The starting design is a nanobody that sits against helices of an MmcQ/YjbR family DNA-binding protein from the Terrabacteria group, using all three CDR loops and part of its framework.

Target sequence: MTFAQLRLLCLSLPEVEERETWGEATFRVREKIFLMGSPEGERVSVKASLDDQAGLIEMDPSTFAISAYTGRYGWVTVTLETVAPDLMHRLVTAAWKRTATKRAVAQYEAAATSSTPGAAPPSAGTSARSRAGAPRLRTPRSSR

Starting binder: EVQLVESGGGLVQAGGSLRLSCVASGITLRNSILAWYRQPPGNERDWVATINDEVSLYADSVKGRFTVSRDNAKNTLYLQMNSLEPEDTATYYCWDYKRKIWGQGTLVTVSS

Numbering runs sequentially along each chain, without an antibody scheme. The binder's Ile33, Thr50, Asn52 and Val55 gather around target Leu8, while its Leu57 lies against target Met1, Gln5, Leu9 and Pro85. Framework Trp47 covers target Pro85, Asp86 and His89, and CDR3 reaches target Ser12, Pro14 and Ala111.

Every structure and binding effect here, however plausible, is computed rather than measured. Each candidate mutates the running best binder, initially the starting design.

## Candidate 1

Would the binder bind better or worse after mutating asparagine 52 to glycine and serine 56 to threonine?

Prediction: Far worse. Beforehand, Asn52 touches target Leu8 and the backbone of Ser56 hydrogen-bonds to target Gln5. The variant cannot be placed reliably, so its contacts offer no explanation, and neither mutation can be singled out.

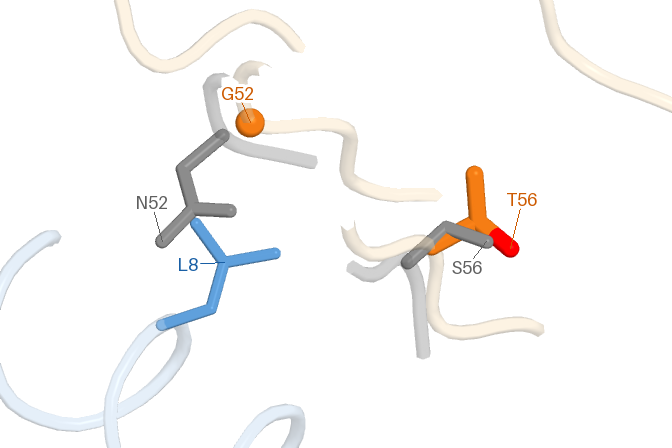
Asparagine 52 to glycine and serine 56 to threonine near target Leu8, with old side chains gray, new ones orange and target residues blue. These views use one predicted model apiece and draw its polar contacts as dashes; the text follows the consensus of the predictions, so the two can differ.

## Candidate 2

Claim: isoleucine 33 to phenylalanine with tyrosine 97 to asparagine improves on the running best. Agree or disagree?

Prediction: Disagree; it binds far worse. Ile33 nestles against target Leu8, Leu11 and Ser12, and binder Tyr97 also meets that serine. No dependable pose remains afterward. A rigid ring may be too bulky at 33, though the pair leaves this unresolved.

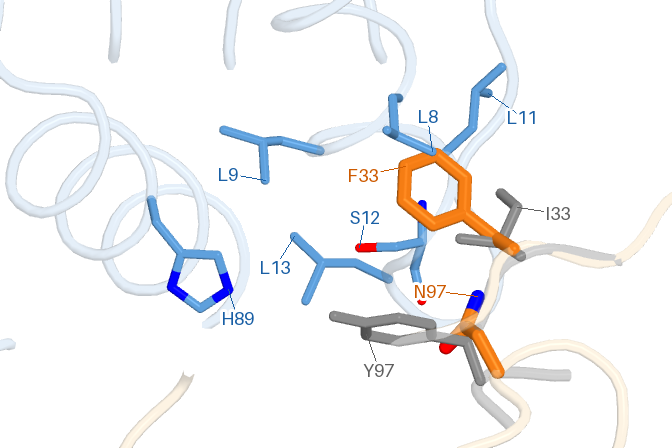
Isoleucine 33 to phenylalanine and tyrosine 97 to asparagine, overlaid on the earlier pose near target Leu8, Leu11 and Ser12.

## Candidate 3

Where does valine 55 to alanine with lysine 100 to phenylalanine belong: stronger binder, weaker binder or no change?

Prediction: Stronger binder. As the pose shifts, Ala55 keeps target Ala4 and Gln5 but lets go of Leu8. Phe100 retains lysine's contacts with target Pro14 and Ala111 and adds Tyr108. An aromatic ring plausibly suits this largely nonpolar patch, but either mutation could be responsible. Both carry forward.

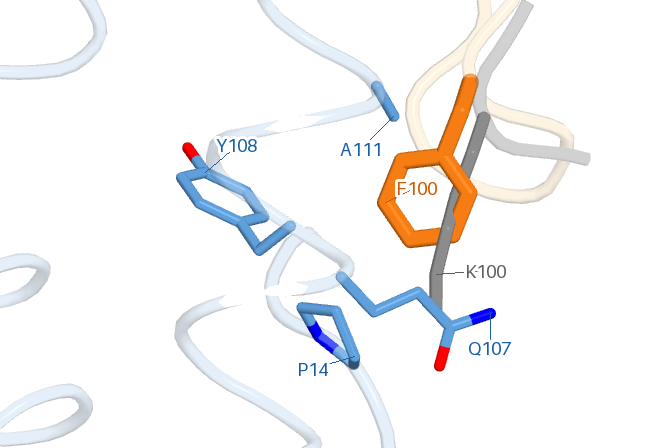
Lysine 100 to phenylalanine beside target Pro14, Gln107, Tyr108 and Ala111.

## Candidate 4

Is binding better or worse after threonine 50 to aspartate and tyrosine 58 to tryptophan?

Prediction: Much worse, apparently. Thr50 rests on target Leu8, whereas Tyr58 only grazes target Pro85. The variant has no trustworthy placement; burying a charge beside leucine is one possible cause.

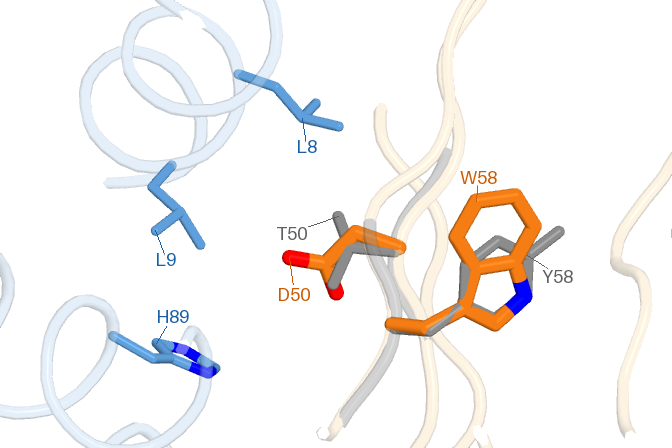
Threonine 50 to aspartate and tyrosine 58 to tryptophan, overlaid on the earlier pose near target Leu8, Leu9 and His89.

## Candidate 5

Claim: the tyrosine 97 to threonine variant beats the running best. Agree or disagree?

Prediction: Agree, it binds better. Tyrosine simply leans on target Ser12, but threonine hydrogen-bonds to that residue's backbone and touches target Tyr108. The smaller side chain may let the binder settle more favorably. Its Tyr37 gains a hydrogen bond to target His89, and its Arg45 bonds to the target backbone at Ala111 and Ser114, although its Phe100 leaves Ala111. Thr97 is kept.

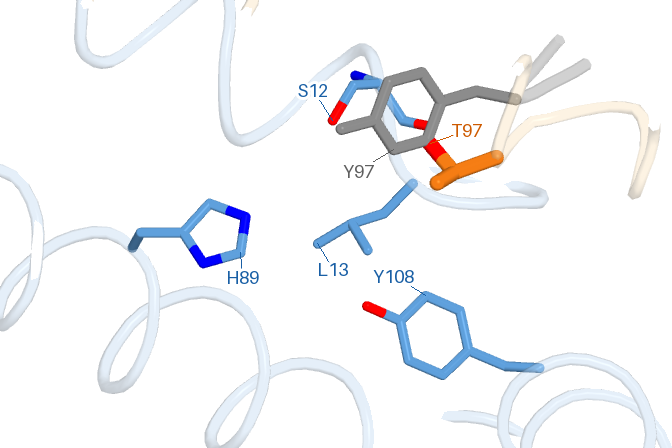
Tyrosine 97 to threonine beside target Ser12, Leu13, His89 and Tyr108.

## Candidate 6

Which bin fits asparagine 52 to glycine with alanine 59 to arginine: stronger, weaker or no change?

Prediction: Stronger. Ala59 hardly reaches target Asp86, whereas Arg59 forms a salt bridge with it, despite the target's positive Arg90 nearby. Gly52 mostly gives up target Leu8. In the shifted pose, binder Tyr37 hydrogen-bonds to target Tyr108 and binder Trp95 to the backbone of target Ser12, while binder Arg45 loses its recent bonds.

The salt bridge is an appealing explanation, though not isolated. Gly52 also appears in candidate 1, so that loss may reflect Thr56 or the different surroundings. Gly52 and Arg59 join the running best.

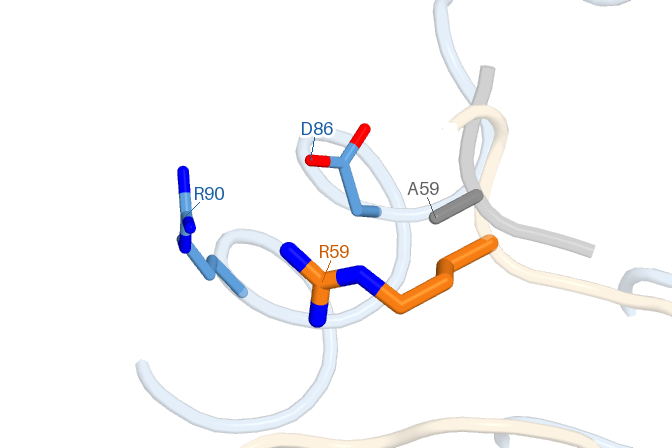
Alanine 59 to arginine beside target Asp86 and Arg90.

## Candidate 7

Would the binder bind better or worse after mutating threonine 50 to serine and leucine 57 to threonine?

Prediction: Worse. Ser50 only skims target Leu8, where threonine makes firm contact. Thr57 keeps target Gln5 but loses Met1, Leu9 and Pro85. Both mutations remove nonpolar surface, which probably loosens the fit.

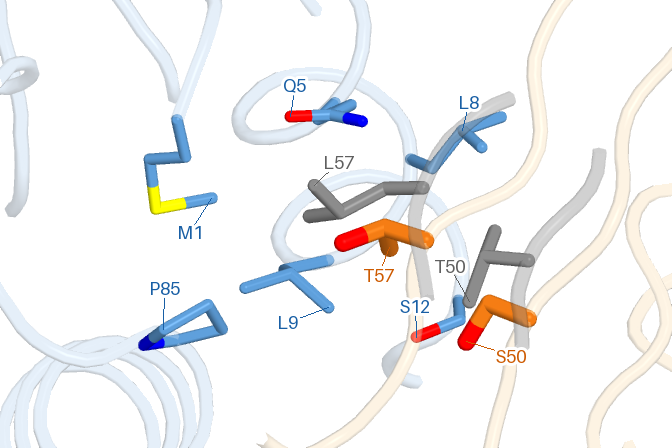
Threonine 50 to serine and leucine 57 to threonine near target Met1, Gln5, Leu8, Leu9 and Pro85.

## Candidate 8

Claim: glycine 52 to proline with serine 56 to aspartate outperforms the running best. Agree or disagree?

Prediction: Disagree; it binds far worse. Pro52 restores contact with target Leu8, but position 56 loses its backbone hydrogen bond to target Gln5, and binder Leu57 slips off target Met1. Either mutation might distort CDR2.

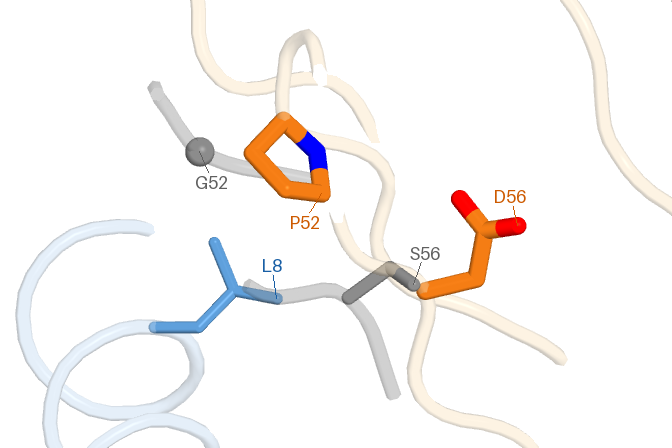
Glycine 52 to proline and serine 56 to aspartate near target Leu8.

## Candidate 9

How would you sort threonine 50 to isoleucine: stronger binder, weaker binder or no change?

Prediction: Weaker binder. Both side chains contact target Leu8, but the pose moves and, despite gains elsewhere, binder Tyr37 loses its hydrogen bonds to target His89 and Tyr108. The extra bulk seems to unseat another part of the interface.

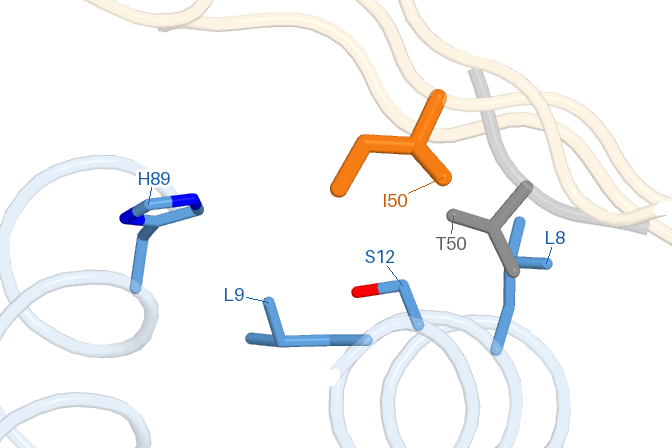
Threonine 50 to isoleucine beside target Leu8, Leu9, Ser12 and His89.

## Candidate 10

Does binding get better or worse with tryptophan 95 to valine and phenylalanine 100 to serine?

Prediction: Neither, it should be similar. Val95 loses tryptophan's hold on target Ser12, Pro14 and Tyr108, and Ser100 merely brushes target Pro14 and Gln107, where phenylalanine rests. New hydrogen bonds from binder Arg45 and Thr97 to the target backbone may compensate. Neither mutation is kept.

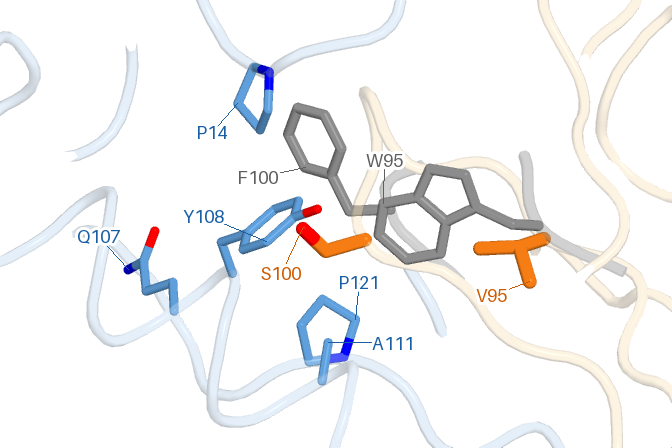
Tryptophan 95 to valine and phenylalanine 100 to serine near target Pro14, Gln107 and Tyr108, with the old binder overlaid on the new pose.

## Candidate 11

Claim: glycine 52 to glutamine with tyrosine 58 to glycine is an improvement. Agree or disagree?

Prediction: Disagree; it binds worse. Gln52 adds contact with target Leu8, and position 58 still just grazes target Pro85. These contacts do not explain the decline.

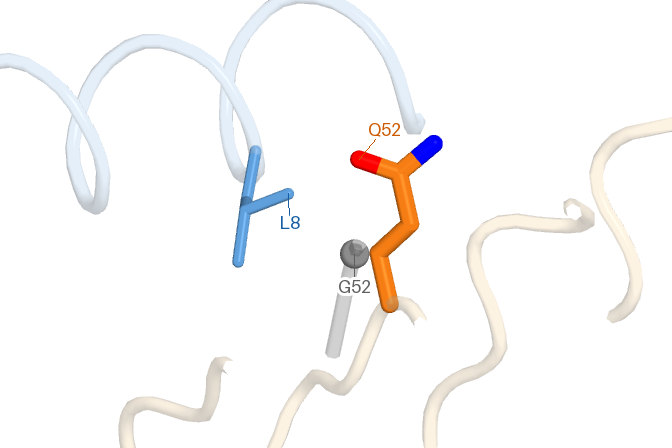
Glycine 52 to glutamine beside target Leu8.

## Candidate 12

Which bin takes aspartate 53 to glutamate: stronger, weaker or no change?

Prediction: No change. The charge is the same, and neither side chain engages the target consistently. Asp53 stays.

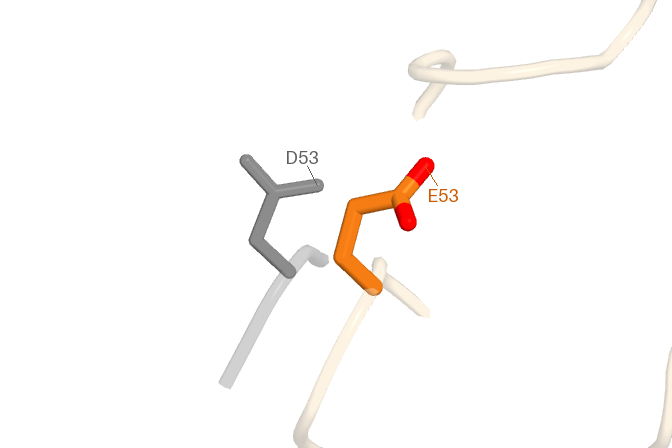
Aspartate 53 to glutamate, with no target residue close enough to draw.

## Candidate 13

Would the binder fare better or worse after isoleucine 33 to valine and threonine 97 to aspartate?

Prediction: Far worse. Ile33 contacts target Leu8, Leu11 and Ser12, Thr97 shares that serine, and the variant finds no convincing pose. Reduced nonpolar contact or a carboxylate near the target backbone could be responsible.

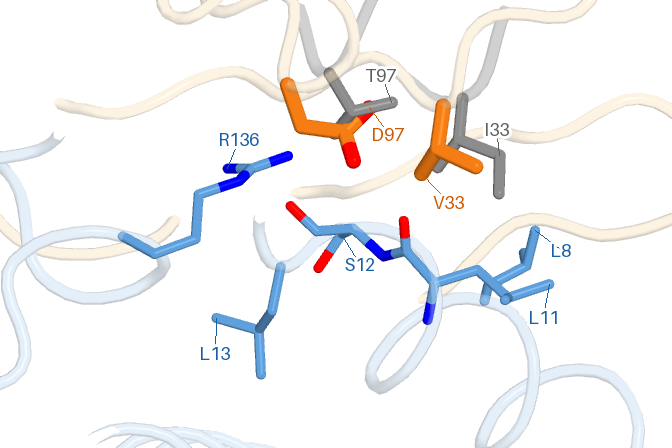
Isoleucine 33 to valine and threonine 97 to aspartate near target Leu8, Leu11, Ser12 and Leu13.

## Candidate 14

Claim: alanine 55 to valine with phenylalanine 100 to leucine surpasses the running best. Agree or disagree?

Prediction: Disagree; it is about equal. Val55 firms up alanine's now faint contacts with target Ala4, Gln5 and Leu8, while Leu100 meets target Pro14 and Gln107 as phenylalanine does. Both sites appear to tolerate these nonpolar swaps. The running best is unchanged.

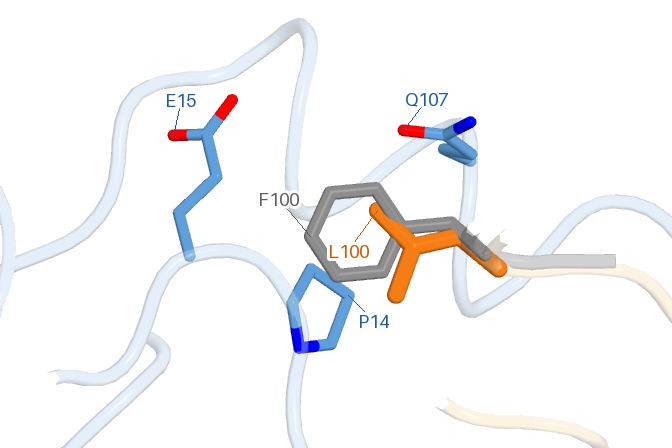
Phenylalanine 100 to leucine beside target Pro14, Glu15 and Gln107.

## Candidate 15

Is isoleucine 33 to glutamine with leucine 57 to aspartate a stronger binder, a weaker binder or no change?

Prediction: A much weaker binder. Together, Ile33 and Leu57 cover target Met1, Leu8, Leu9, Leu11 and Pro85. The variant cannot be reliably positioned, probably because polar and charged groups suit this greasy surface poorly.

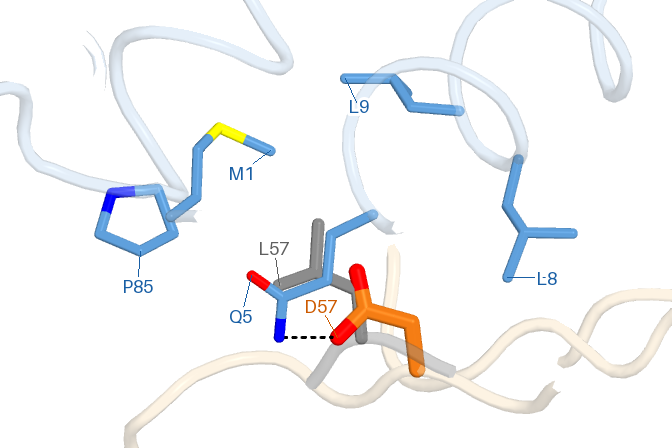
Leucine 57 to aspartate near target Met1, Gln5, Leu8, Leu9 and Pro85.

## What the target wants

The overall best is candidate 6, predicted to bind far better than the start, with a confidently modelled interface. It carries Gly52, Ala55, Arg59, Thr97 and Phe100.

Final binder: EVQLVESGGGLVQAGGSLRLSCVASGITLRNSILAWYRQPPGNERDWVATIGDEASLYRDSVKGRFTVSRDNAKNTLYLQMNSLEPEDTATYYCWDTKRFIWGQGTLVTVSS

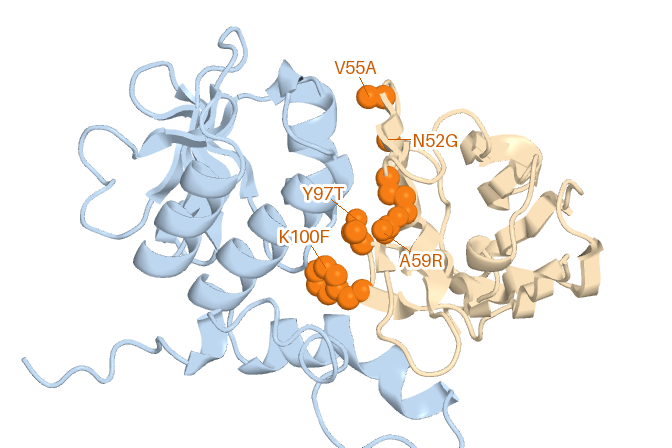
The final complex, with the target pale blue, the binder pale orange and side chains that differ from the start as orange spheres.

The predictions favor close nonpolar coverage of the target's Leu8, Leu9, Leu11 and Pro85, supplied by binder Ile33, Trp47, Leu57 and a modestly sized Thr50. Around this core they favor threonine over tyrosine at binder position 97, the only improvement traced to a single mutation. The best model also has hydrogen bonds from binder Tyr37 and the Ser56 backbone, and a positive residue at 59 facing target Asp86. Binder positions 53, 55, 95 and 100 look more forgiving.

The predictions disfavor isoleucine at binder position 50. Less certainly, since these mutations come in pairs, they also discourage resizing Ile33, making 33 or 57 polar, enlarging Gly52, and placing aspartate at 50, 56, 57 or 97.